Biochemist: The target is an HPt domain-containing protein from Desulfobacterales: MKDAIYGRKMMADISMLDMEIIQETLDDGGPELLEEMKDMLDEEYAEQIESLKQAAEQSDSATISEIAHKFKGECVSLGFTALSEKCEEIEIKGKNNDLSDIGSLLGQMKNIYEQSISEIKDFVSAA

The starting minibinder is: MSEEEEEEERERKLKILEILFNFLGVLVDNLIDAIKKGASEEKIEKAKKKVEKVIKLIERVERQ

Structural biologist: Every structure and outcome here is computed, with no experimental confirmation.

Biochemist: Does the binder substitution F23→M favour binding or disfavour it?

Structural biologist: It strongly disfavours predicted binding. F23, on helix 1, rests against the target's M40, E74, S77 and L78, whereas the methionine variant cannot be placed reliably. A flexible chain probably fills that space less well than a ring.

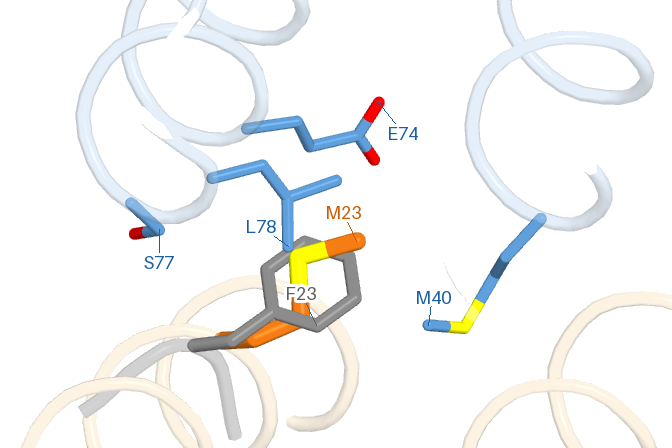
F23→M, with the old side chain gray, the new one orange, and target residues M40, E74, S77 and L78 blue. Each close-up shows one of several predicted models, with close polar atoms joined by dashes; some don't hold up in repeat predictions, and the text doesn't count them.

Biochemist: Should K50→D bind worse than the best design so far?

Structural biologist: No, it is predicted to bind about the same. On helix 2, a salt bridge to the target's E44 gives way to neighbouring negative charges. The binder's K46 picks up a bridge to E44, which may compensate.

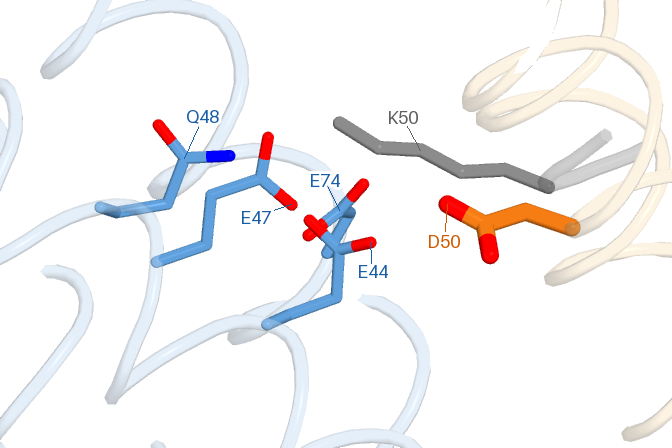
K50→D, with target residues E44, E47, Q48 and E74.

Biochemist: Would I regret ordering R60→N?

Structural biologist: Not really; predicted binding is essentially unchanged. R60, on helix 2, forms a salt bridge with the target's E36, while asparagine finds no lasting partner. That bridge seems dispensable.

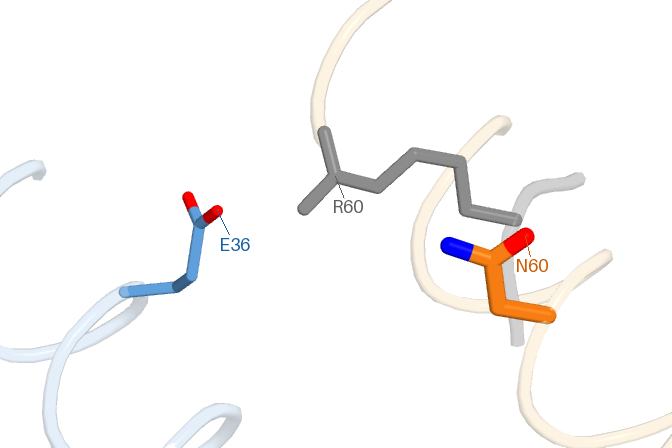
R60→N, with target residue E36.

Biochemist: Tell me whether K50→R favours or disfavours binding.

Structural biologist: It does neither in the prediction. Arginine keeps the bridge to the target's E44 and adds one to E47. Since aspartate is tolerated too, charge here appears to matter little.

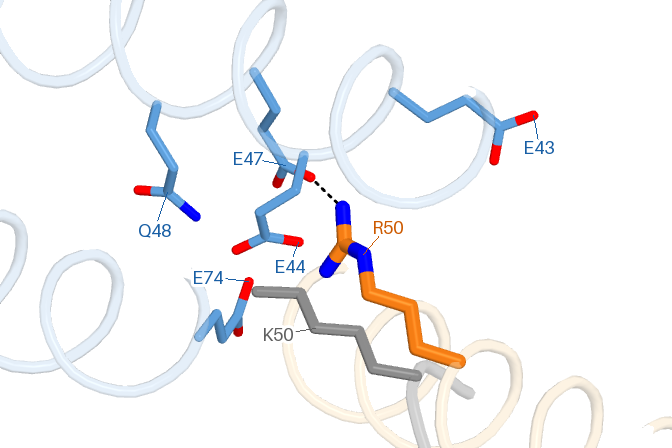
K50→R, with target residues including E43, E44 and E47.

Biochemist: Does R60→T help binding or hinder it?

Structural biologist: Neither, the prediction suggests. Like asparagine, threonine gives up the bridge to the target's E36 at no evident cost.

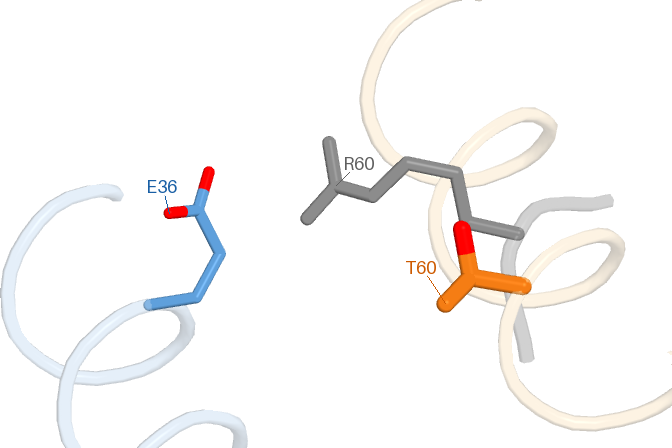
R60→T, with target residue E36.

Biochemist: As we decide what to keep, should L57→K bind worse?

Structural biologist: Yes, it is expected to bind worse. L57, on helix 2, lies against the target's L33 and M40, and with lysine the binder's position becomes uncertain. That hydrophobic patch probably accommodates a charge poorly.

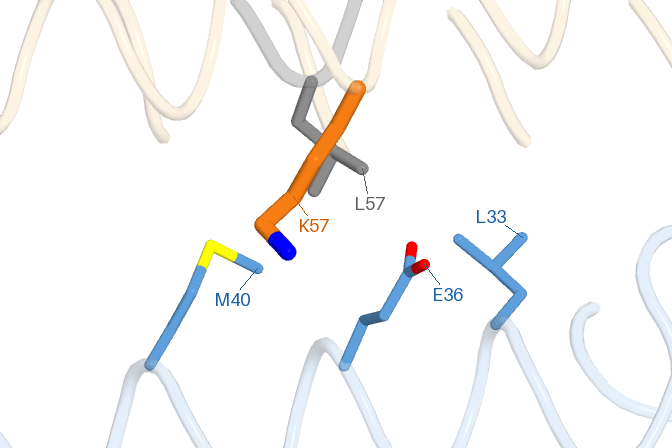
L57→K, with target residues L33, E36 and M40.

Biochemist: Is I16→Y something I'd regret ordering?

Structural biologist: Probably; modelled binding gets worse. I16, on helix 1, fits against the target's T25, D28 and L33. No dependable arrangement emerges with tyrosine, which may be too bulky there.

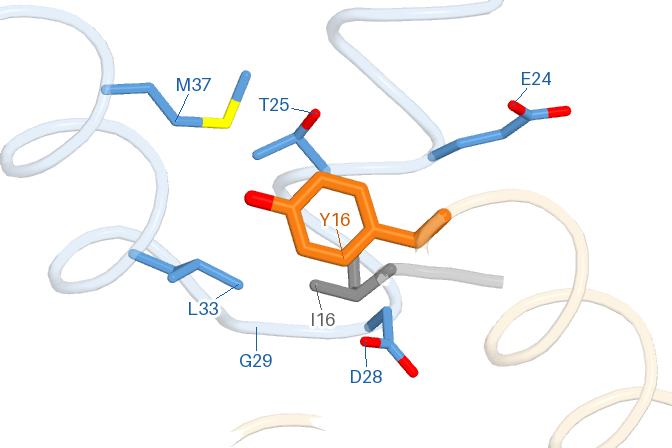
I16→Y, with target residues including T25, D28 and L33.

Biochemist: Comment on whether L20→W favours binding.

Structural biologist: Predicted binding stays about level. L20, on helix 1, touches the target's M37, and tryptophan also reaches L33, M40 and L78. The contacts don't explain why that brings no gain. The starting sequence remains the best design so far.

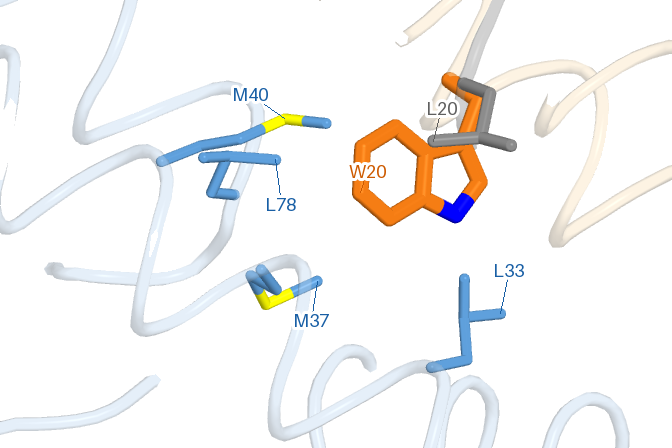
L20→W, with target residues L33, M37, M40 and L78.

Biochemist: Do I19→D and L27→K together favour binding or disfavour it?

Structural biologist: They disfavour it in the prediction. On helix 1, I19 meets the target's I21 and L27 its E74; with both substituted, the binder has no clear placement. Trading hydrophobic contact for charge may be responsible, but this trial cannot separate the two.

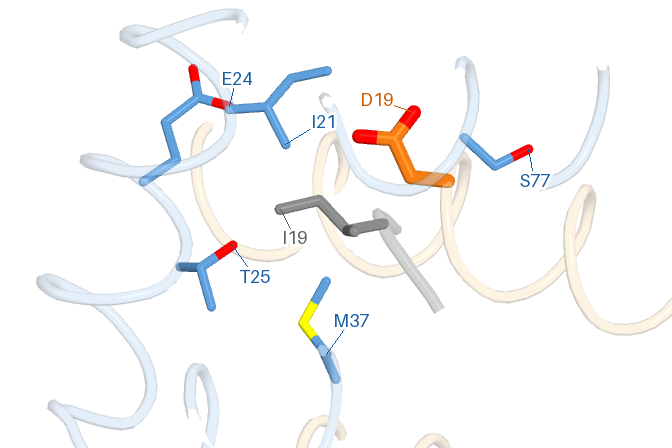
I19→D, with target residues including I21, E24 and T25.

Biochemist: Should F23→Y with N30→K bind worse than the best design so far?

Structural biologist: Yes, predicted binding is worse, and the complex is uncertain. Tyrosine adds a hydroxyl to the ring that sat by the target's M40 and L78. Further along helix 1, lysine replaces a residue touching the target's K70 and could repel it. Either might be responsible.

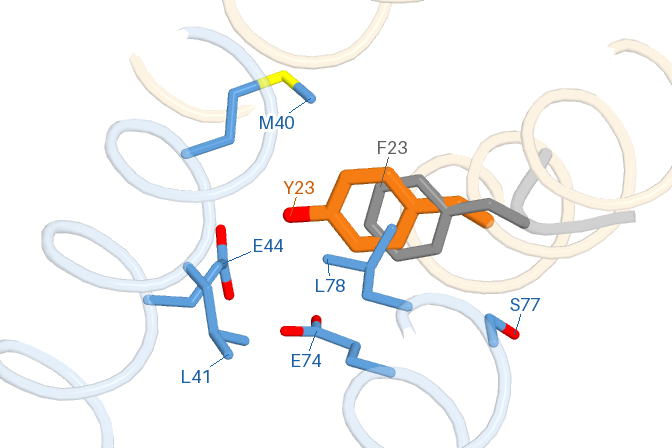
F23→Y, with target residues including M40, E74 and L78.

Biochemist: Would I regret N22→Y, binding-wise?

Structural biologist: Probably; computed binding gets worse. N22, on helix 1, only grazes the target's S77, yet tyrosine leaves the binder without a convincing fit. So slight a contact doesn't explain the loss.

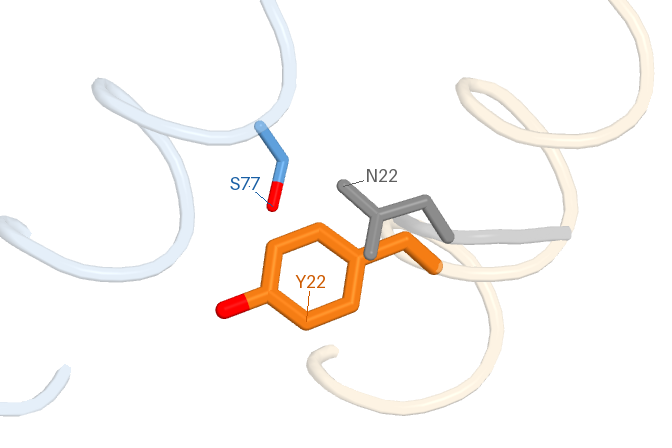
N22→Y, with target residue S77.

Biochemist: Tell me whether I16→V with V26→F favours or disfavours binding.

Structural biologist: The pair favours predicted binding, and both carry forward into the best design so far. V16 keeps contact with the target's D28 but lets go of T25 and L33. F26, also on helix 1, retains the target's G73 and E74 and reaches S77. A ring may suit the open surface over a glycine, though neither substitution is tested alone. Elsewhere, the binder's R12 meets the target's D27, and the binder's K37 nears the target's similarly charged K70.

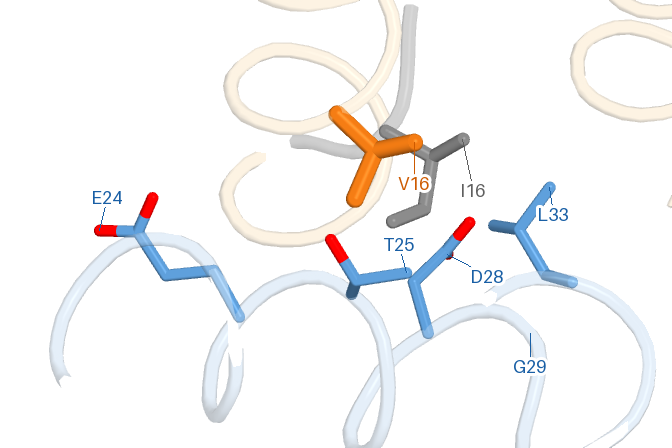
I16→V, with target residues including T25, D28 and L33.

Biochemist: On that design, does F23→W favour binding or disfavour it?

Structural biologist: It disfavours modelled binding. Tryptophan keeps the target's M40, E74 and L78, reaches M37 and hydrogen-bonds to E74. However, the binder's N30 loses its own hydrogen bond to E74, and its L57 and V61 lose the target's M40 and L33, respectively. The larger ring may nudge the helices out of position.

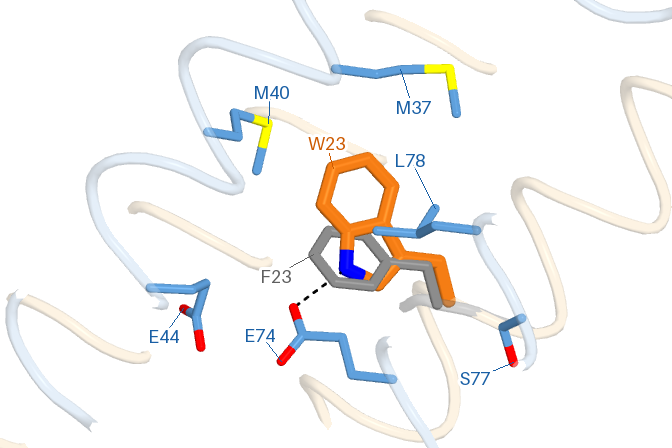
F23→W, with target residues including M37, M40, E74 and L78.

Biochemist: Should the K46→L variant bind worse?

Structural biologist: No, it is expected to bind about the same, so K46 stays. This helix 2 lysine only brushes the target's E47, and leucine likewise skims E43 and E47. The position seems peripheral.

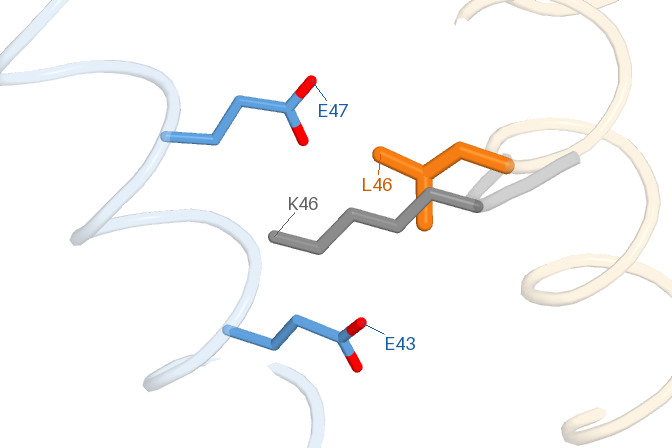
K46→L, with target residues E43 and E47.

Biochemist: Would I regret ordering V16→N with I19→Y?

Structural biologist: Probably; predicted binding gets worse. N16 stays against the target's D28 and hydrogen-bonds to T25 and the backbone of E24. Y19 keeps the target's I21 and also hydrogen-bonds to E24. The new bonds may not repay the cost of taking polar groups out of water.

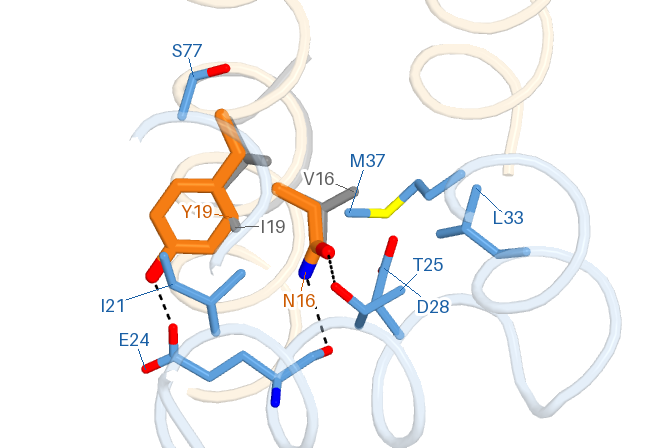
V16→N and I19→Y, with target residues including I21, E24, T25 and D28.

Biochemist: Comment on whether V16→Y with I19→S favours binding.

Structural biologist: The pair strongly disfavours computed binding. Y16 leans on the target's E24, T25 and M37 instead of D28, hydrogen-bonding to T25, while S19 scarcely reaches the target's I21. The binder's R12 and L20 lose the target's D27 and M37, respectively. Crowding at 16 and a gap at 19 could both contribute.

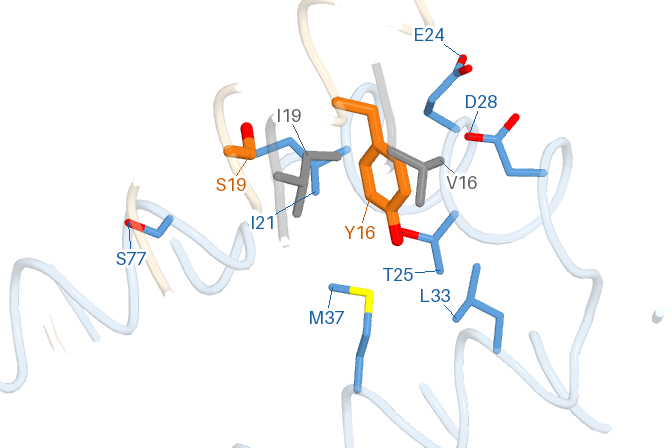
V16→Y and I19→S, with target residues including I21, E24, T25 and M37.

Biochemist: Does I19→Y alone favour binding or disfavour it?

Structural biologist: It greatly favours predicted binding and is kept. Tyrosine preserves the contact with the target's I21, lies against E24 and hydrogen-bonds to it, while the binder's V16 now touches E24 too. A ring tipped with a hydroxyl seems well matched to a hydrophobic residue beside an acidic one. This also points to V16→N as the liability when the two are paired.

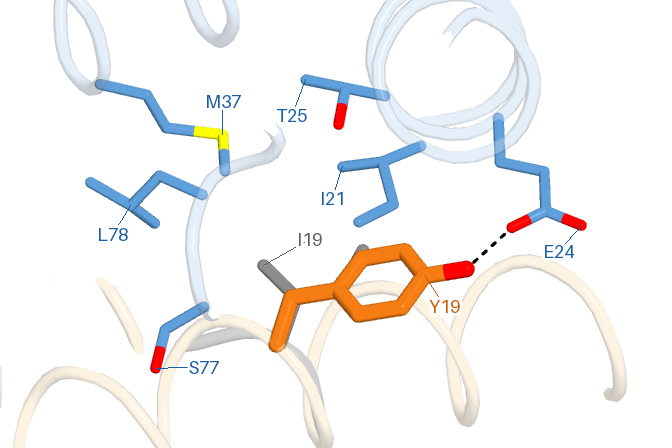
I19→Y, with target residues including I21, E24 and T25.

Biochemist: Which design is best overall?

Structural biologist: The one carrying I16→V, I19→Y and V26→F, predicted to bind far better than the start: MSEEEEEEERERKLKVLEYLFNFLGFLVDNLIDAIKKGASEEKIEKAKKKVEKVIKLIERVERQ

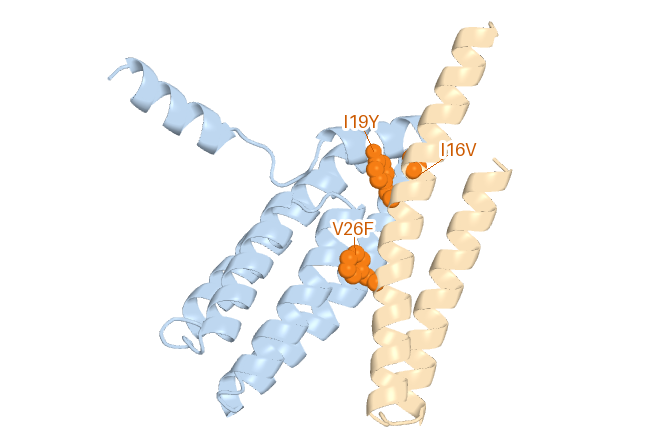
The final complex, with the target pale blue, the binder pale orange, and the side chains changed from the start as orange spheres.

Biochemist: What does this target want from a binder?

Structural biologist: The predictions favour a hydrophobic, aromatic face on helix 1. Tyrosine at 19, against the target's I21 and E24, is the clearest gain. At 23, phenylalanine suits the target's M40, E74 and L78 better than methionine or tryptophan does. Valine at 16 and phenylalanine at 26, the latter over the target's G73 and E74, are favoured as a pair. Position 20 accepts leucine or tryptophan, and on helix 2, position 57 prefers leucine to lysine against the target's L33 and M40.

The predictions argue against tyrosine or asparagine at 16 and tyrosine at 22. Aspartate or serine at 19, tyrosine at 23 and lysine at 27 or 30 are suspect, though seen only in combinations. Substituting the charged residues at 46, 50 and 60 makes little difference, so side chains that fit the central patch appear to matter more than extra salt bridges around it.